# Designing a Minibinder Against Hydroxymethylglutaryl-CoA Lyase

The target is hydroxymethylglutaryl-CoA lyase from Digenea: MVPNTQGLMNALEVKPDEVAVFTAASEIFAQKNINCSIDESLRRFTEVLRISKAKGVPVRGYISCVLGCPYEGSVSPDAVARVAELLWNQGCYEISLGDTIGKGTPESMNRLLTVLLSRGGACPREAIAVHCHDTGGNALANIDVALDSHGVRVIDSAIGGLGGCPYAGPGAPGNVATEAVVRYVRDKGYGLPTGLNLEQLITVSFAFDRPVFLVP

The starting design is a minibinder of 90 residues: GLKLRIPYPGFLLVIEFLDNKDGKLTIKAKATLYETDATYSGKNNNVPDEQVRSALRELFKKLAEKSGGEVEITEDKKKMIINLVLYIVQ

Here is the predicted structure of the unmutated complex.
């Protein structure tokens, strides 16, 4: 797999705005989805981060299954914190905490962020993003905990809720819809403008991603 | 400030809400127009780069006009930076 070192070098030569590295907080999920252990993934990222730093390209880290795994069930907040801290210390500028299967609850999100943000030498609050799937219907409640109780200020979402959840069957929601997040933030009083055109955001998404099919 | 990270096929939109005082909302938005940006290349639609830019210019200019605010857009080959001031009514 050293053969992909040249592919990485080629990708970085186009000087992308950023590079992403992906790992998990669950060993079985890592084996099935990135074909290596968590520790091996972190070892592979050392080279990515070193080369990206030399080329002035920031690296964003993503951690799957932070609030539950389809194979292992529960995932320890300490295991998540360990991976987040290692990605931060290797030079990732931002760490996205992914509730990949949408099993998160306000209680589990609170427990995770309490552990993560209380550790010494840990990833700073400003570098934490939450990436919630709405599969269990809790995405906005989990975002509320991160925002109001823990001061997290970065939220990942998708227009129209794109990216379904393969682990919950066809039609199950995946990424939390940007439209829902915007409405929530506005209703919560964070000063989002009432003139933000949700219809225009949806129209732009259709222009870029999905053809419109007329159904009689 | 709150920051929203919104991936689209072929570009990333990051909206940062910098300040909200006395009915004045200051926003910085950044649109990054990538061909490949992650370990998994999203299968991109064929929307031309200029069509994306035109749509984003229209969106943010209309938002500013509706609020009586101001918008400044600077662009290069890979990104758009949008600085926006809106006057909002509660």
């Amino acid at each position: 797999m050293v053969p992909n070192t040249q592919g990485l070098m080629n990708a970085l030569e186009v000087k992308p705005d950023e590079v992403a590295v992906f790992t998990a907080a669950s060993e079985i999920f890592a084996q099935k989805n990135i074909n290596c252990s968590i520790d091996e993934s972190l070892r592979r990222f050392t080279e990515v981060l070193r080369i990206s730093k030399a080329k002035g390209v920031p690296v964003r880290g993503y951690i799957s299954c932070v609030l539950g795994c389809p194979y292992e069930g529960s995932v320890s907040p300490d295991a998540v914190a360990r991976v987040a801290e290692l990605l931060w210390n290797q030079g990732c500028y931002e760490i996205s905490l992914g509730d990949t299967i949408g099993k998160g609850t306000p209680e589990s999100m609170n427990r995770l962020l309490t552990v993560l943000l209380s550790r010494g030498g840990a990833c700073p609050r400003e570098a934490i993003a939450v990436h919630c799937h709405d599969t269990g219907g809790n995405a906005l409640a989990n975002i509320d905990v991160a925002l109001d109780s823990h001061g997290v200020r970065v939220i990942d979402s998708a227009i129209g809720g794109l990216g379904g959840c393969p682990y919950a069957g066809p039609g199950a929601p995946g990424n939390v819809a940007t439209e829902a997040v915007v409405r929530y933030v506005r209703d919560k009083g964070y000063g989002l403008p009432t003139g933000l055109n949700l219809e225009q955001l949806i129209t732009v998404s259709f222009a870029f991603d999905r053809p419109v099919f007329l159904v009689p | 400030g709150l920051k929203l990270r919104i991936p689209y096929p072929g570009f990333l939109l990051v909206i940062e809400f910098l300040d909200n005082k006395d009915g004045k909302l200051t926003i910085k938005a950044k649109a990054t127009l990538y061909e490949t940006d992650a370990t998994y290349s999203g299968k991109n639609n064929n929307v031309p780069d200029e069509q994306v830019r035109s749509a984003l210019r229209e969106l943010f200019k209309k938002l500013a006009e509706k609020s009586g605010g101001e918008v400044e857009i600077t662009e290069d080959k890979k990104k758009m930076i949008i600085n926006l001031v809106l006057y909002i009514v509660q």

The site combines a target strand, flanked by charged residues, with a largely hydrophobic surface of helices and loops. The binder's first strand pairs with the backbone of target Arg153, Ile155 and Ser157, while its helix rests against target Gln200 and Phe208. All structures here are computed, and every statement about binding is inferred from them, not measured.

Trial 1. I6H+Y34H+A55L is predicted to weaken binding relative to the starting design. Binder Ile6 originally lies against target Ile159 and Thr178, Ala55 grazes target Val204 and Phe208, and Tyr34 has no steady partner. The variant has no reliable pose. Polar histidine may suit the Ile6 site poorly, but the three effects cannot be separated.

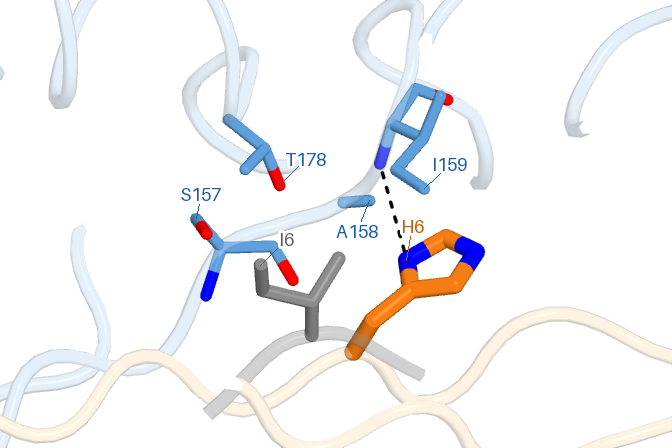
I6H beside target Ile159 and Thr178, with the old side chain gray, the new one orange and target residues blue. Here and below, any dashes link polar atoms that lie close in one sampled model; the text follows the consensus of the predictions, so the two can differ.

Trial 2. K3A+F17Y+K78R underperforms the starting design in silico. Binder Lys3 forms a salt bridge with target Glu94, Phe17 touches target Leu192, and Lys78 hydrogen-bonds to the backbone of target Val14 and Lys15. The variant cannot be placed with confidence, though alanine's inability to form the salt bridge is one plausible cost.

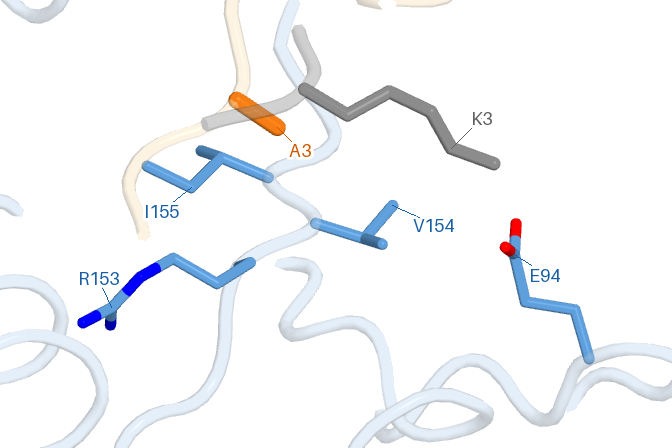
K3A overlaid on the earlier pose, near target Glu94, Arg153 and Val154.

Trial 3. K78I+I88V is expected to reduce affinity, so the starting design stays. Isoleucine cannot supply the side-chain hydrogen bonds of binder Lys78, and valine shortens the side chain that meets target Pro193. Either could matter, as the new pose is uncertain.

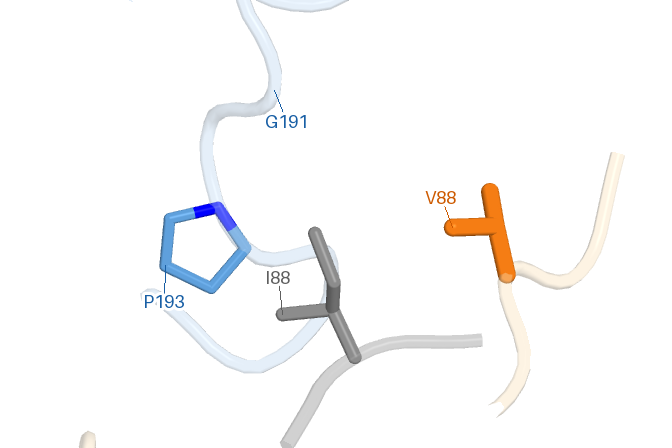
I88V overlaid on the earlier pose, near target Gly191 and Pro193.

Trial 4. R5H+V52R+T74D is predicted to strengthen binding and becomes the best design so far. Binder Arg5 forms a salt bridge with target Glu18 but sits close to the like charge of target Arg60. His5 hydrogen-bonds to both and keeps the strand pairing, which may relieve repulsion. Binder Arg52 has less contact with target Phe208 than valine had, and position 74 has no steady contact before or after. The pose also shifts, and no single mutation can take the credit.

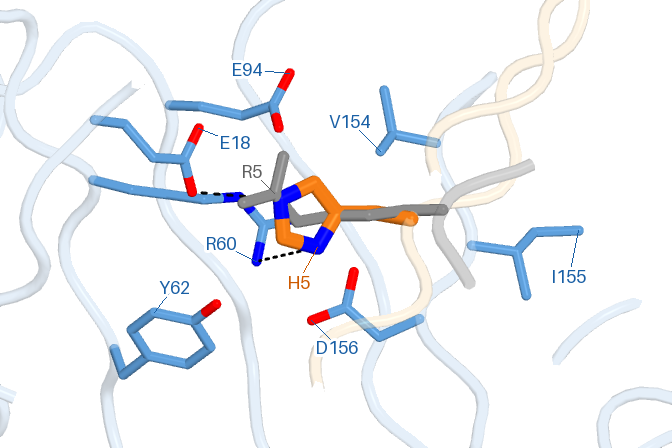
R5H among target Glu18, Arg60 and Asp156.

Trial 5. F17Q+V47I+L56M is expected to be a much weaker binder than the best design so far. In that design, binder Phe17 nestles among target Val185, Tyr190, Leu192 and Leu198, Val47 meets target Phe208, and Leu56 meets target Ser205. Polar glutamine in the hydrophobic Phe17 site is a likely liability, although no dependable pose confirms it.

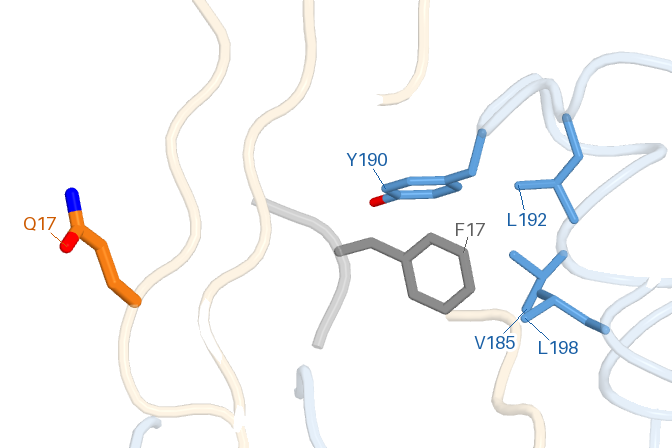
F17Q overlaid on the earlier pose, among target Val185, Tyr190, Leu192 and Leu198.

Trial 6. With L13Y+Y40Q, predicted binding is greatly reduced. Binder Leu13 rests on target Leu201, whereas Tyr40 has no steady target contact. The variant's placement is unresolved; a bulky tyrosine may crowd the target helix, or either mutation may disturb the binder's fold.

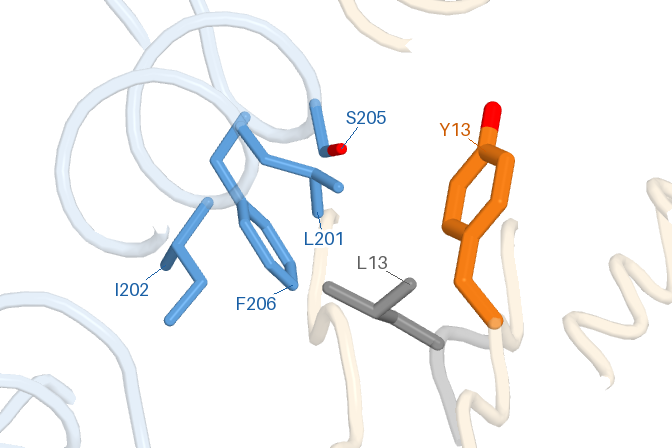
L13Y overlaid on the earlier pose, near target Leu201, Ile202 and Phe206.

Trial 7. V47T is predicted to weaken binding sharply. Binder Val47 lies against target Phe208, and threonine keeps its shape while replacing a methyl group with a hydroxyl. No reliable pose emerges, but the result suggests that polarity is costly beside this aromatic ring.

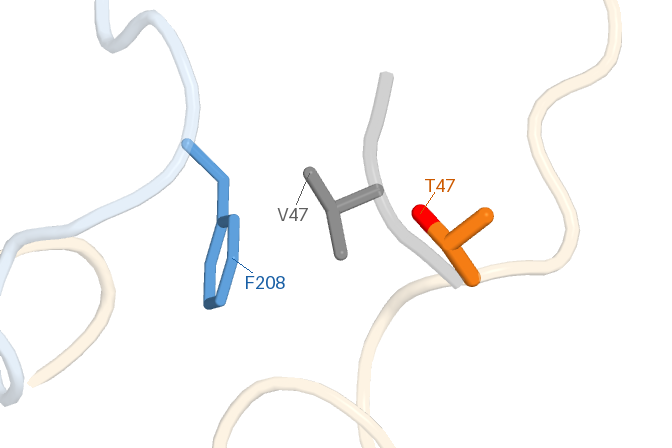
V47T overlaid on the earlier pose, beside target Phe208.

Trial 8. V47A underperforms in silico. Alanine loses the contact with target Phe208, and in the shifted pose binder His5 loses its hydrogen bond to target Glu18. The penalty is smaller than with threonine, so a small nonpolar group seems better tolerated here than a polar one.

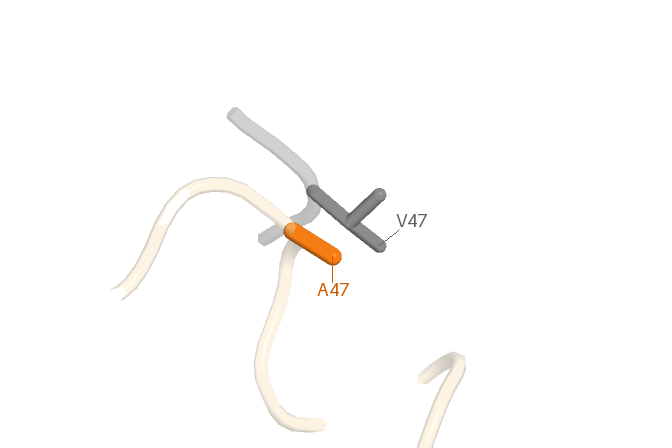
V47A, with the old binder overlaid on the new pose and no target residue close enough to draw.

Trial 9. L59K is expected to reduce affinity greatly. Leu59, on the binder's helix, contacts target Leu201 and Val204. The variant has no trustworthy pose, probably because burying lysine there would strip water from a charge without giving it a partner.

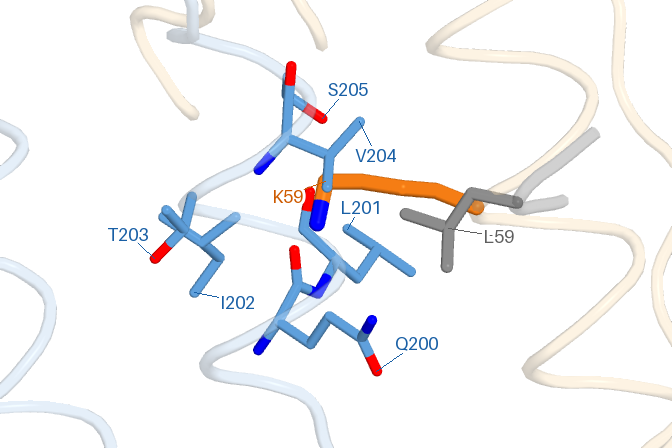
L59K overlaid on the earlier pose, near target Leu201 and Val204.

Trial 10. K78R, now tried alone, is predicted to weaken binding. Binder Lys78 only brushes target Glu13 and Val14 at this stage, and arginine preserves its charge. The new pose is uncertain, and the contacts do not explain the loss.

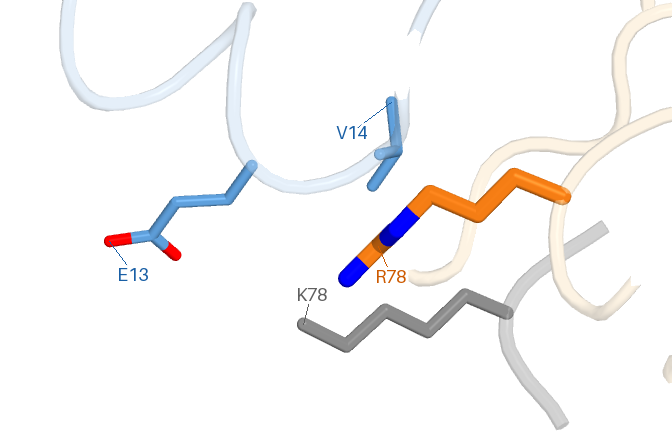
K78R overlaid on the earlier pose, near target Glu13 and Val14.

Trial 11. With P7F, predicted binding is greatly improved, and the mutation is carried forward. Binder Pro7 makes only glancing contact with target Tyr62 and Ser157. As the pose shifts, Phe7 fits against target Tyr62, His131, Asp156 and Ala158 and forms backbone hydrogen bonds with target Ser157 and Ile159. The benefit is probably twofold: the ring fills a pocket, and the backbone gains the NH group that proline lacks, extending the strand pairing.

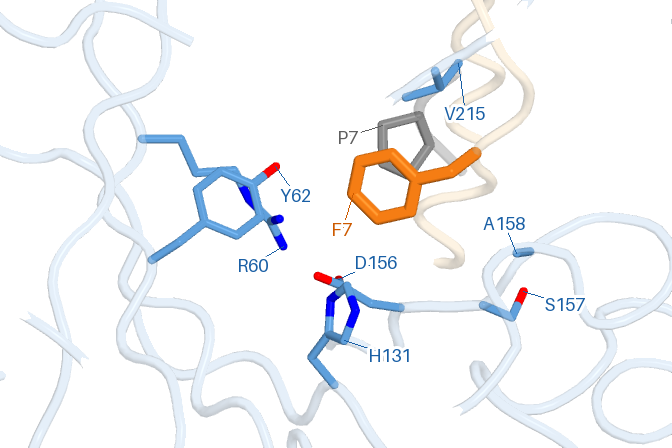
P7F among target Tyr62, His131, Asp156 and Ala158.

Trial 12. H5Q+F7L underperforms the new best design by a wide margin in silico. It removes both binder rings that flank target Asp156, including the one resting on target Arg60, and yields no reliable pose. Leucine still has a backbone NH, so the capacity for strand pairing alone appears insufficient.

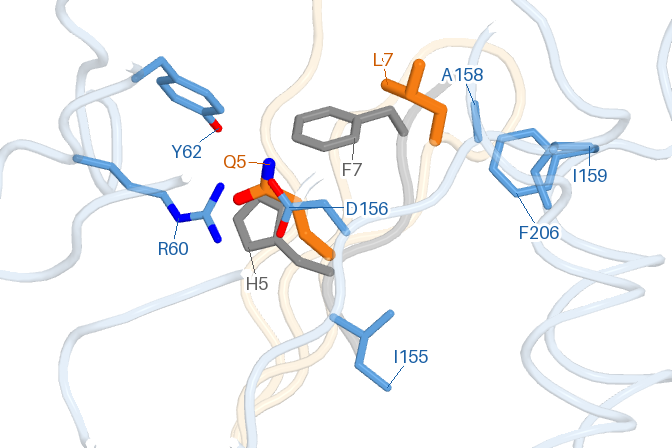
H5Q+F7L overlaid on the earlier pose, near target Arg60, Tyr62 and Asp156.

Trial 13. L4M+L59F is expected to enhance affinity and becomes the best design so far. Binder position 4 trades contact with target Ile155 for Val181 and Val182. Where binder Leu59 touches target Gln200, Leu201 and Val204, Phe59 spans Leu198, Leu201, Ile202, Ser205 and Phe206. The pose shifts, and binder Tyr8 gains a hydrogen bond to the backbone of target Phe206. Fuller hydrophobic packing is the likely reason, though the share of each mutation is unknown.

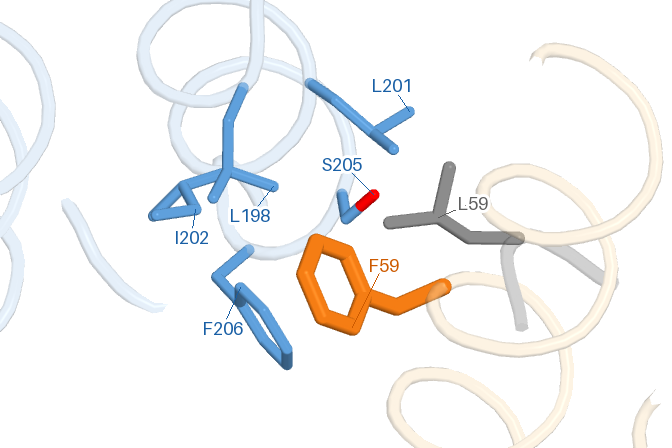
L59F near target Leu198, Leu201, Ile202 and Phe206, with the old binder overlaid on the new pose.

Trial 14. N45I is expected to give a weaker binder. Neither residue at this binder loop position touches the target steadily. The effect may be indirect, since the pose moves and binder Tyr8 loses its hydrogen bonds to the backbone of target Phe206 and Asp209.

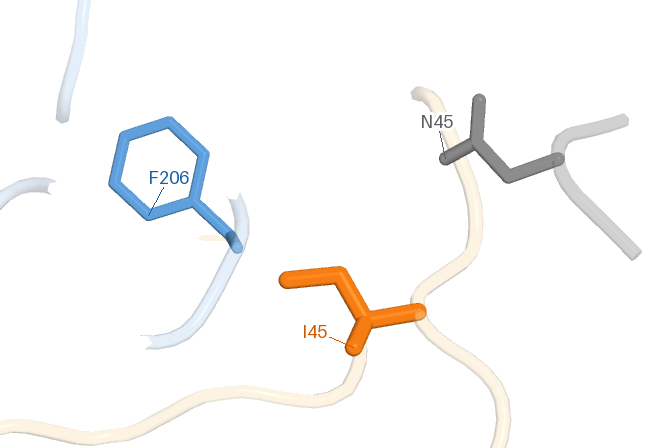
N45I with target Phe206, the old binder overlaid on the new pose.

Trial 15. With M4L+N45I+V47T, predicted binding is reduced. Binder Leu4 returns to target Ile155, leaving Val181 and Val182, while Thr47 loses target Phe208 and Ile45 still has no partner. Binder Tyr8 again loses its hydrogen bond to target Phe206. N45I and V47T have each underperformed alone, so the reversion at position 4 cannot be singled out.

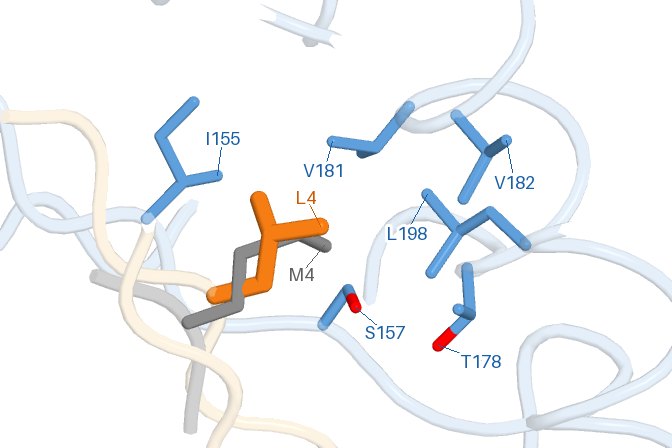
M4L near target Ile155, Val181 and Val182.

Trial 16. Y8N+L25R is predicted to weaken binding greatly. Binder Tyr8 reaches target Ile159, Leu162, Phe206 and Asp209, whereas the shorter Asn8 contacts only Ala158 and Ile159. Binder Arg25 exchanges leucine's contact with target Pro193 for packing against Tyr190 and hydrogen bonds to the backbone of Gly189 and Tyr190. The new bonds apparently fail to repay the lost contacts.

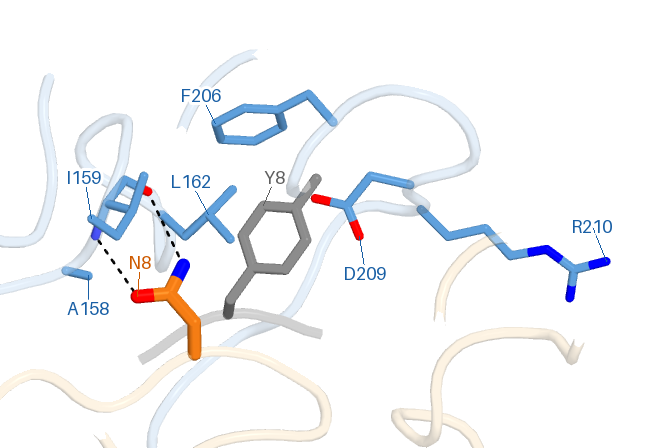
Y8N among target Ile159, Leu162, Phe206 and Asp209.

Trial 17. M4L+F7Q is expected to be a much weaker binder. Binder Leu4 again meets target Ile155. Gln7 hydrogen-bonds to target Tyr62 but loses both the pocket packing and the backbone pairing of Phe7. Together with trial 11, this points to position 7 as the probable main cost, although M4L may contribute.

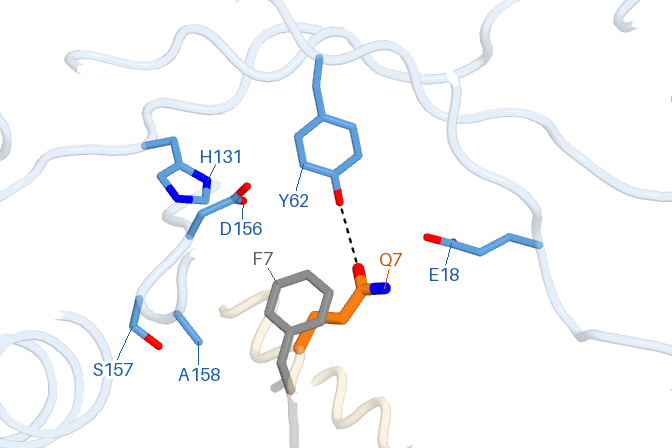
F7Q among target Tyr62, His131, Asp156 and Ala158.

The best design overall comes from trial 13 and carries L4M+R5H+P7F+V52R+L59F+T74D. Its interface is modelled with confidence, and it is predicted to bind much more strongly than the starting design.

Its sequence is: GLKMHIFYPGFLLVIEFLDNKDGKLTIKAKATLYETDATYSGKNNNVPDEQRRSALREFFKKLAEKSGGEVEIDEDKKKMIINLVLYIVQ

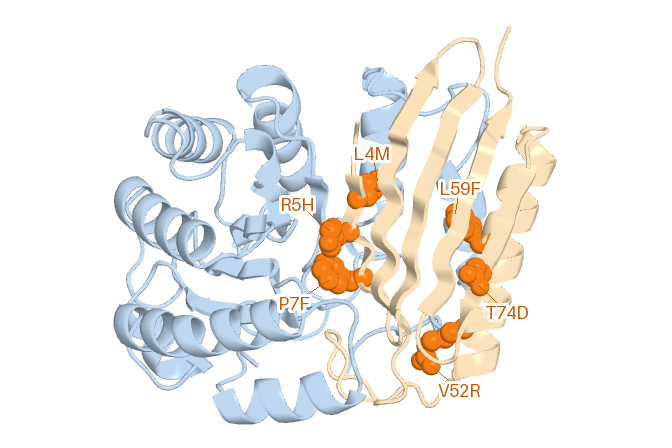
The final complex, with the target pale blue, the binder pale orange and side chains that differ from the start as orange spheres.

Against this target, the predictions favor a binder strand that pairs with the target backbone from Arg153 to Ile159, uninterrupted by proline at position 7. Phenylalanine there, beside target Tyr62 and His131, has the clearest support. Evidence from combined mutations also favors lysine at binder position 3 opposite target Glu94, histidine at 5 beside target Arg60, nonpolar side chains at 4 and 6, and tyrosine at 8 reaching target Phe206 and Asp209.

Beyond the strand, they favor hydrophobic cover: binder Phe59 against the target surface from Leu198 to Phe206, Val47 against target Phe208, and nonpolar residues at 17, 25 and 88 around target Leu192 and Pro193. They disfavor lysine at 59, a polar or smaller residue at 47, and loss of the aromatic rings at 7 and 8. Even peripheral binder positions such as Asn45 and Lys78 deserve caution, because replacing them can reduce predicted affinity.